The target is the Helicobacter hydrogenase maturation factor HypA: MHEYSVVQSFIELCGDYVRENDCQRVLEAKVKVGILSGIELGLFERALETFKVGSVLENAKIEYITQPLVLECRECGEVSETSKHLVQCPKCQSSEVKILDGEEMTLLHLEME

The starting design is a 75-residue minibinder: MLEVYVMVVNGNSEELRRIKAFIEELERELGIEIRLIPVIEDESYVEIEINGVRREAKNVDEGMEFLERDLRRAQ

Folding the sequences together gives this model.
């Protein structure tokens, strides 16, 4: 399952940070999940709750933020947000848009001890 | 009990070693416990909290200066 491999990579990333900072565990994490990331947040959250046992994240407070698609229209210049999965300017309906945000999962904050 | 936290946001390994050594010396000298909390975010800074009172520093050098000054005033 895609979410399981993403969760395992996330745990590994956090473990790397903990080691690099000479720490033992994560206290808090904040994860931003783009609506076009291909990651289903509910599945990710449930998988993480299972796989975090015995990891640096076991007792961490974890916050999730869903990131809407942020578009810059090349036709009208409008910068907009949309919760729709359609890559199209919401003002002028042009498909000539640049995606500024909403395509990735990002670690926004990691607090360790 | 005096509660002292030092957050080092996006410190590199050299910076963390320096402030950790400084903190250990202050702990020994003043007989207190100082908790070092490394943080990963999108900006670099240091934040010092002494009994709920917070102060932000631009980097570990300024952070060490503020930490010592504020702790000695609290003694």
């Amino acid at each position: 399952m895609h979410e399981y491999s993403v969760v395992q990579s996330f745990i590994e990333l956090c473990g790397d940070y903990v080691r690099e900072n000479d720490c033992q565990r994560v206290l808090e994490a904040k994860v931003k999940v783009g609506i076009l990331s291909g990651i289903e947040l509910g599945l990710f959250e449930r998988a993480l709750e299972t796989f975090k046992v015995g990891s640096v994240l076991e007792n961490a407070k974890i916050e999730y933020i869903t990131q809407p698609l942020v578009l810059e229209c090349r036709e009208c210049g409008e910068v907009s947000e949309t919760s729709k999965h359609l890559v199209q300017c919401p003002k002028c309906q042009s498909s000539e848009v640049k995606i500024l945000d909403g395509e990735e999962m990002t670690l926004l904050h990691l607090e360790m001890e | 009990m005096l509660e002292v936290y030092v957050m080092v946001v996006n410190g590199n390994s050299e910076e963390l070693r320096r402030i950790k050594a400084f903190i250990e010396e202050l702990e020994r000298e003043l007989g207190i416990e100082i908790r070092l909390i490394p943080v990963i975010e999108d900006e670099s800074y240091v934040e010092i909290e002494i009994n709920g009172v917070r102060r932000e520093a631009k980097n570990v050098d300024e952070g060490m200066e503020f930490l010592e000054r504020d702790l000695r005033r609290a003694q």

The site on HypA comprises the strand running from Leu108 to Glu113, Leu27 on another strand, the helical residues Tyr17 and Asn21, and the loop residues Asp22 and Cys23. The binder lays its second strand alongside, with Pro38 and Ile40 forming backbone hydrogen bonds to target Met112 and Leu110. Every structure and every effect on binding described here is predicted by computation, not measured. Each mutant is compared with the parent sequence, meaning the best design up to that point.

## Mutant 1: M7K

What happens when Met7, on the binder's first strand, becomes lysine?

M7K is predicted to stabilize the complex greatly and is carried forward. Methionine has no steady contact with HypA, whereas lysine forms a salt bridge with target Glu111. Supplying a positive partner for that carboxylate is the likely source of the gain.

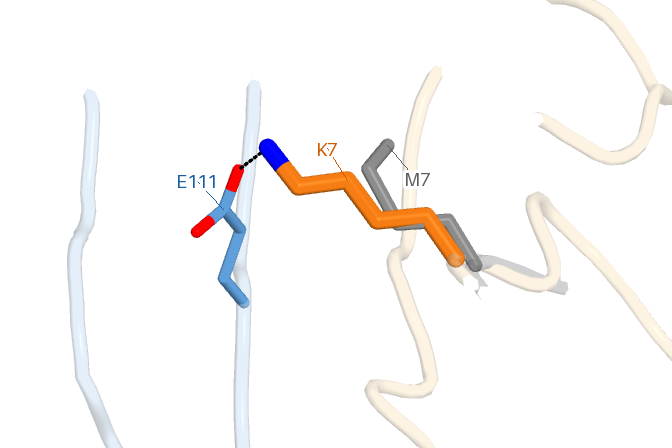
M7K is shown with the old side chain in gray, the new one in orange and target Glu111 in blue. In every panel, a dashed line is a polar contact in that particular model; only those that persist from model to model count as bonds in the text.

## Mutant 2: I40E

How does glutamate fare in place of Ile40, on the binder's second strand?

I40E ranks far worse and is discarded. Isoleucine rests against target Tyr17, Leu110 and Met112, while the mutant cannot be placed reliably on HypA. A plausible cause is the cost of burying a charge among these largely nonpolar side chains.

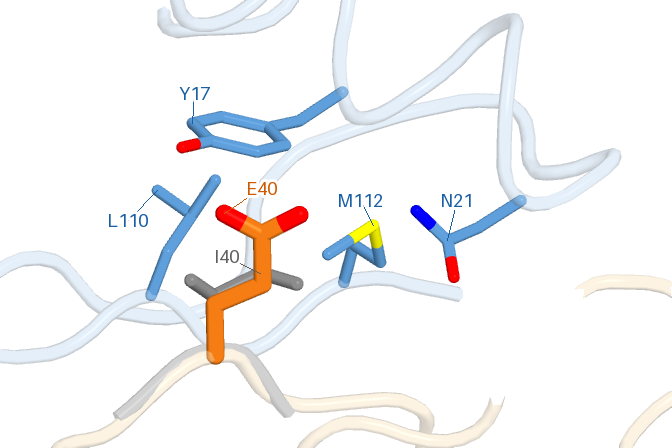
I40E is overlaid on the parent's pose, with target Tyr17, Asn21, Leu110 and Met112.

## Mutant 3: E41I

What does isoleucine do at Glu41, in the binder loop just past that strand?

E41I is predicted to be very damaging, so the parent sequence stands. Glutamate lies against target His109 and hydrogen-bonds to it. An isoleucine side chain cannot make that bond, but the mutant yields no trustworthy pose, leaving the cause uncertain.

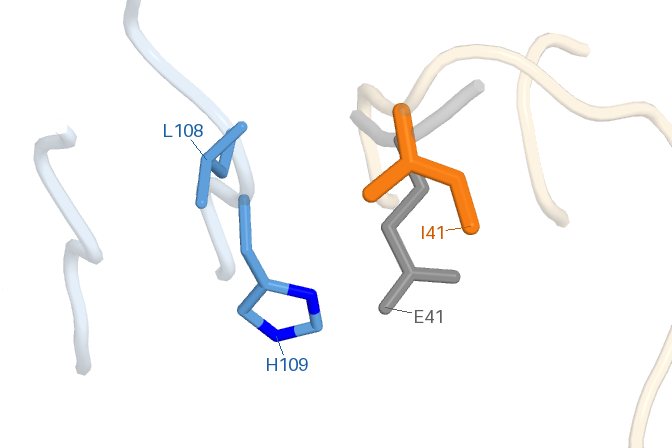
E41I is shown with target Leu108 and His109.

## Mutant 4: E41S

How does a small polar residue, serine, compare with binder Glu41?

E41S underperforms badly in silico and is dropped. Serine only grazes target Leu108 and His109, without the hydrogen bond to the histidine. Elsewhere, Lys20 on the binder's first helix loses its salt bridge with target Asp22, so the penalty may extend beyond the loop.

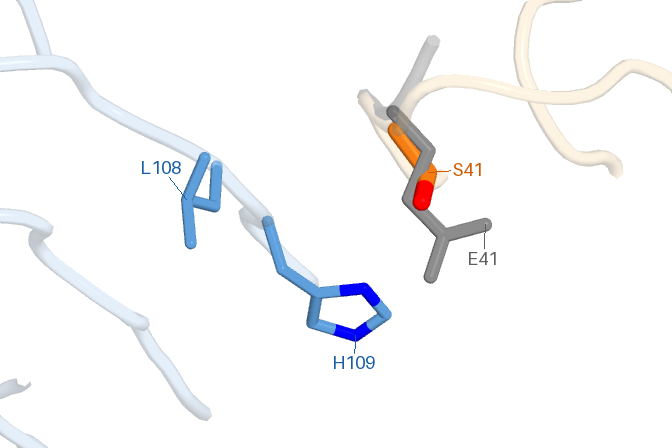
E41S appears beside target Leu108 and His109.

## Mutant 5: I32V

What follows from shortening the binder's loop residue Ile32 to valine?

I32V ranks about level with the parent sequence and is not adopted. Neither residue keeps a contact with HypA, which probably explains why removing one carbon matters so little.

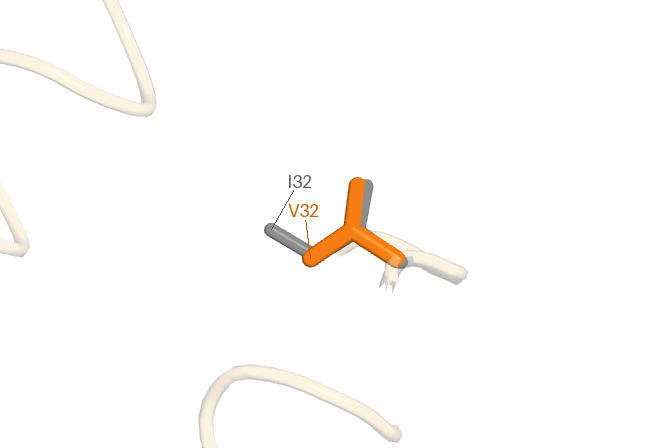
I32V is shown with no target residue near enough to draw.

## Mutant 6: E41M

What if binder Glu41 becomes methionine?

E41M is predicted to impair binding severely, and glutamate stays. Methionine is similarly long and flexible but lacks the carboxylate that hydrogen-bonds to target His109. No dependable pose emerges, so its own contacts cannot be read.

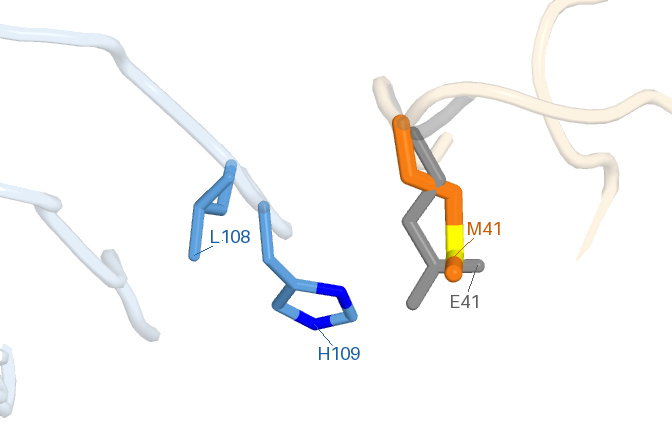
E41M is drawn with target Leu108 and His109.

## Mutant 7: E41A

What is the effect of trimming binder Glu41 to alanine?

E41A is predicted to be tolerated, ranking about the same as the parent sequence without replacing it. Alanine gives up the hydrogen bond and merely brushes target Leu108 and His109. That bond therefore seems dispensable, and its loss alone cannot explain the isoleucine, serine and methionine results. Nor do the local contacts explain why alanine and serine differ so much.

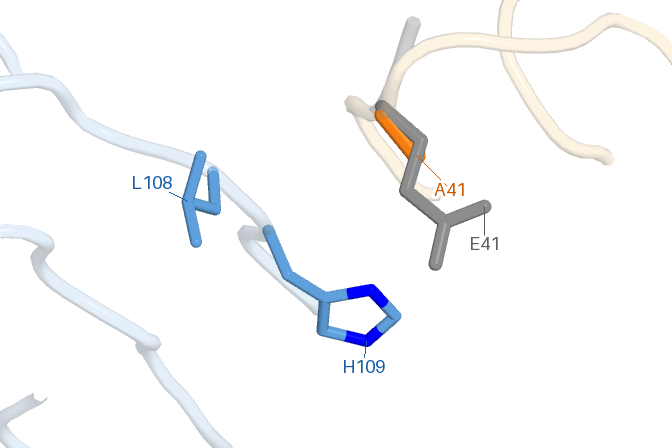
E41A is shown alongside target Leu108 and His109.

## Mutant 8: R35T

How does the complex respond when Arg35, on the binder's second strand, becomes threonine?

R35T is predicted to destabilize the complex greatly and is rejected. Arginine forms a salt bridge with target Glu113, while threonine makes no lasting contact. Although threonine generally suits strands, it has neither the reach nor the charge to reproduce that pairing.

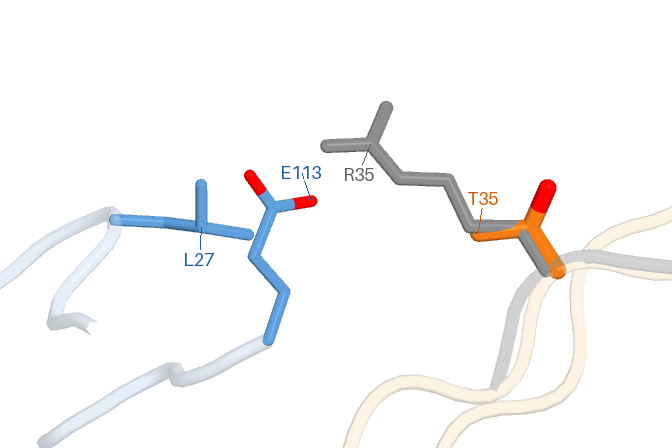
R35T appears with target Leu27 and Glu113.

## Mutant 9: P38V

What comes of replacing Pro38, within the same binder strand, with valine?

P38V is predicted to improve binding and joins M7K in the parent sequence. Both residues nestle against target Asn21, Cys23 and Met112 and make the backbone hydrogen bond to Met112. Elsewhere, binder Lys20 gains hydrogen bonds to the backbones of target Asn21 and Asp22, while binder Ile40 stops packing against target Leu110.

Valine favors an extended backbone and has the amide hydrogen that proline lacks. A more regular strand, the new Lys20 bonds, or both may account for the gain.

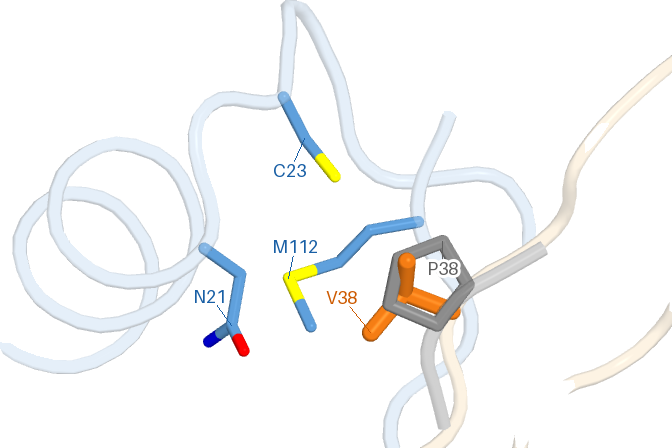
P38V is shown with target Asn21, Cys23 and Met112.

## Mutant 10: L36I

What changes when Leu36, on the binder's second strand, becomes its isomer isoleucine?

L36I is predicted to be roughly neutral, and leucine is retained. Either side chain makes only glancing contact with target Met112 and Glu113, so moving the branch point apparently alters little at the interface.

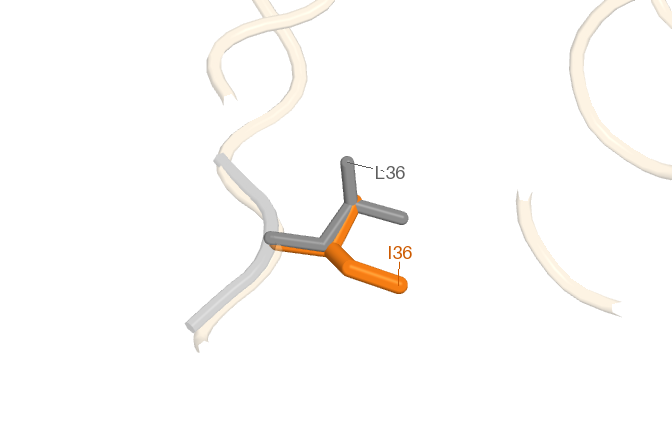
L36I is shown without target residues, none being close enough to draw.

## Mutant 11: V38W

How does tryptophan compare with valine at binder position 38?

V38W ranks far worse, so valine remains. Tryptophan keeps the contacts with target Asn21, Cys23 and Met112, including the backbone bond, and binder Ile40 regains its packing against target Leu110. However, binder Leu16 loses contact with target Asn21, and binder Lys20 loses its bonds to the target backbone. The bulky ring may be nudging the binder's first helix away from HypA.

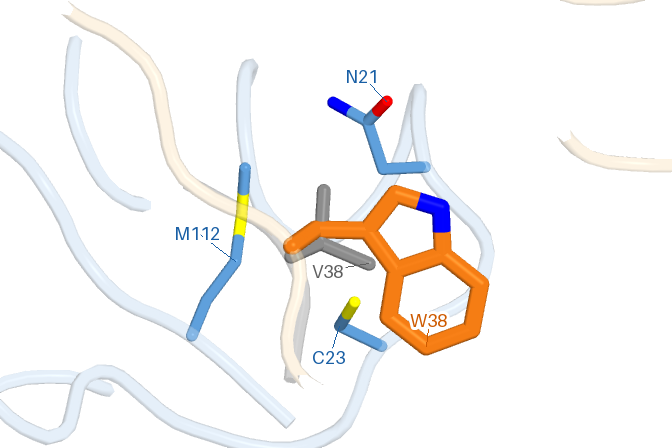
V38W is drawn with target Asn21, Cys23 and Met112.

## Mutant 12: R35Y

What does tyrosine do in place of binder Arg35?

R35Y underperforms in silico and is set aside. The salt bridge with target Glu113 disappears, and tyrosine finds no steady contact to replace it. Since both a small and a large neutral residue fall short, positive charge is probably what matters here.

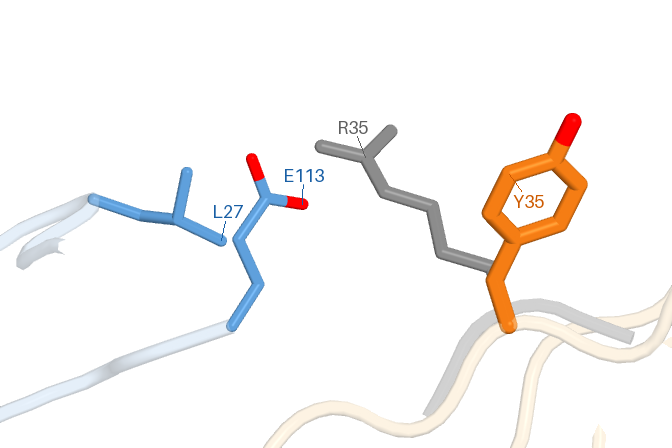
R35Y is shown with target Leu27 and Glu113.

## Mutant 13: I37H

How does histidine fare at Ile37, on the binder's second strand?

I37H is predicted to leave binding about unchanged and is not carried forward. Like isoleucine, histidine lies against target Leu27 and Glu111, and it adds a hydrogen bond to Glu111. That bond may only repay the cost of drawing polar groups away from water.

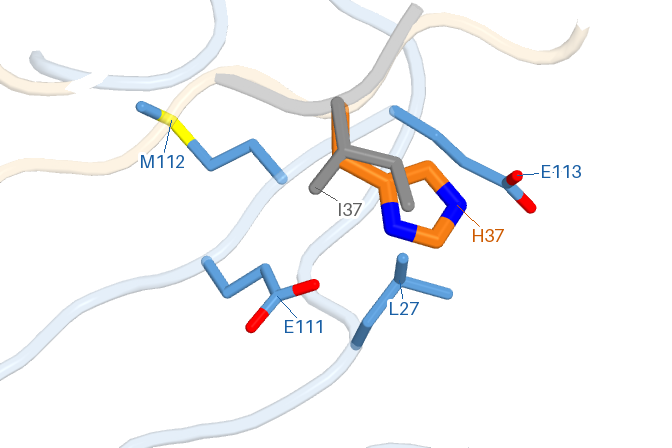
I37H appears with target Leu27, Glu111, Met112 and Glu113.

## Mutant 14: E41D

What happens when binder Glu41 is shortened to aspartate?

E41D is predicted to be advantageous and enters the parent sequence. Aspartate preserves the hydrogen bond to target His109. Nearby, binder Ile40 packs against target Leu110 again, while binder Ile37 loses its packing against target Glu111. The shorter acid may hold the same bond with less flexibility to surrender, or let the adjoining strand settle better.

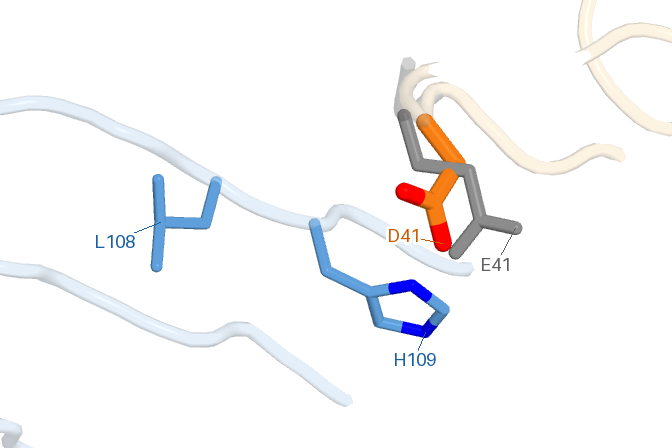
E41D is shown with target Leu108 and His109.

## Mutant 15: K7H

What is the effect of exchanging binder Lys7 for histidine?

K7H is predicted to impair binding, and lysine is kept. The salt bridge with target Glu111 is lost, and histidine has no consistent contact with HypA. Being shorter and mostly uncharged at neutral pH, it presumably offers the carboxylate little, much like the original methionine.

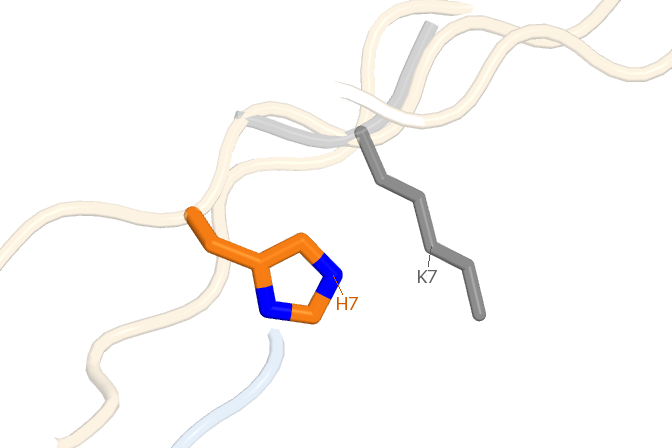
K7H is shown with the old binder overlaid on the new pose and no target residue near enough to draw.

## Mutant 16: I40W

How does tryptophan fare in place of binder Ile40?

I40W ranks worse, leaving the parent sequence unchanged. The contact with target Tyr17 and the backbone bond to Leu110 survive, but the side chain trades target Leu110 and Met112 for Leu107, Leu108 and His109. The ring seems too large for the space isoleucine occupies, and its new contacts apparently do not compensate.

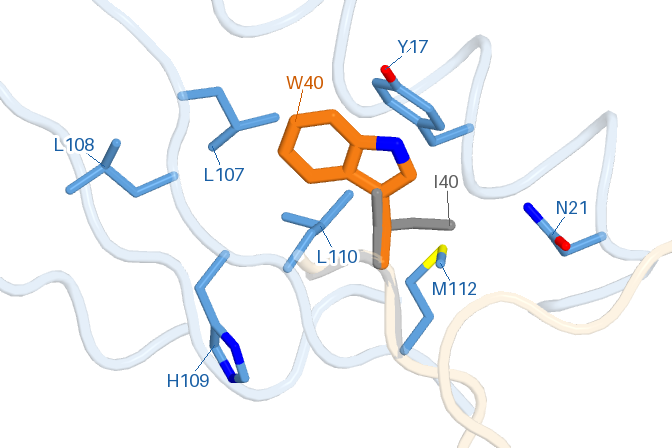
I40W is drawn with target Tyr17, Asn21, Leu107, Leu108, His109, Leu110 and Met112.

## What HypA wants from a binder

The best design, M7K+P38V+E41D, ranks far better than the start and has a confidently predicted interface: MLEVYVKVVNGNSEELRRIKAFIEELERELGIEIRLIVVIDDESYVEIEINGVRREAKNVDEGMEFLERDLRRAQ

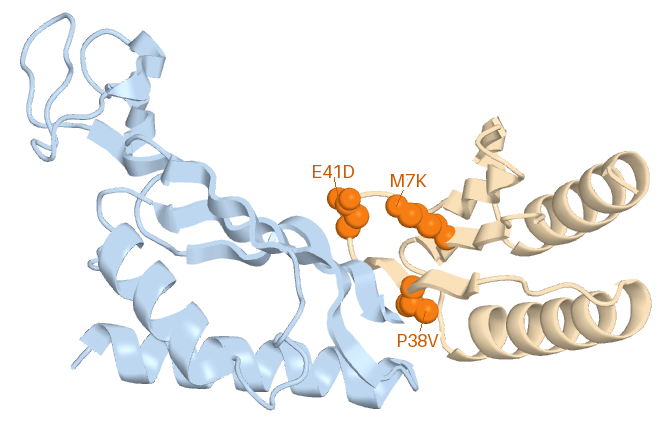
The whole final complex is shown with HypA in pale blue, the binder in pale orange and the side chains that differ from the start as orange spheres.

The predictions favor a binder strand that pairs with the backbone of target Leu110 and Met112 and carries moderately sized, branched hydrophobic residues. Binder Val38 fits against target Asn21, Cys23 and Met112, and binder Ile40 against target Tyr17, Leu110 and Met112. Binder Ile37 and Val39 add packing against target Leu27 and Glu111, respectively.

Around this core, they favor long, positive side chains, with binder Lys7 meeting target Glu111 and binder Arg35 meeting target Glu113. At binder position 41, aspartate bonded to target His109 ranks best, although alanine does about as well as glutamate. The mutations tried at binder positions 32, 36 and 37 make little difference.

The computed results argue against neutral residues at binder positions 7 and 35, proline at 38, tryptophan at 38 or 40, glutamate at 40, and isoleucine, methionine or serine at 41.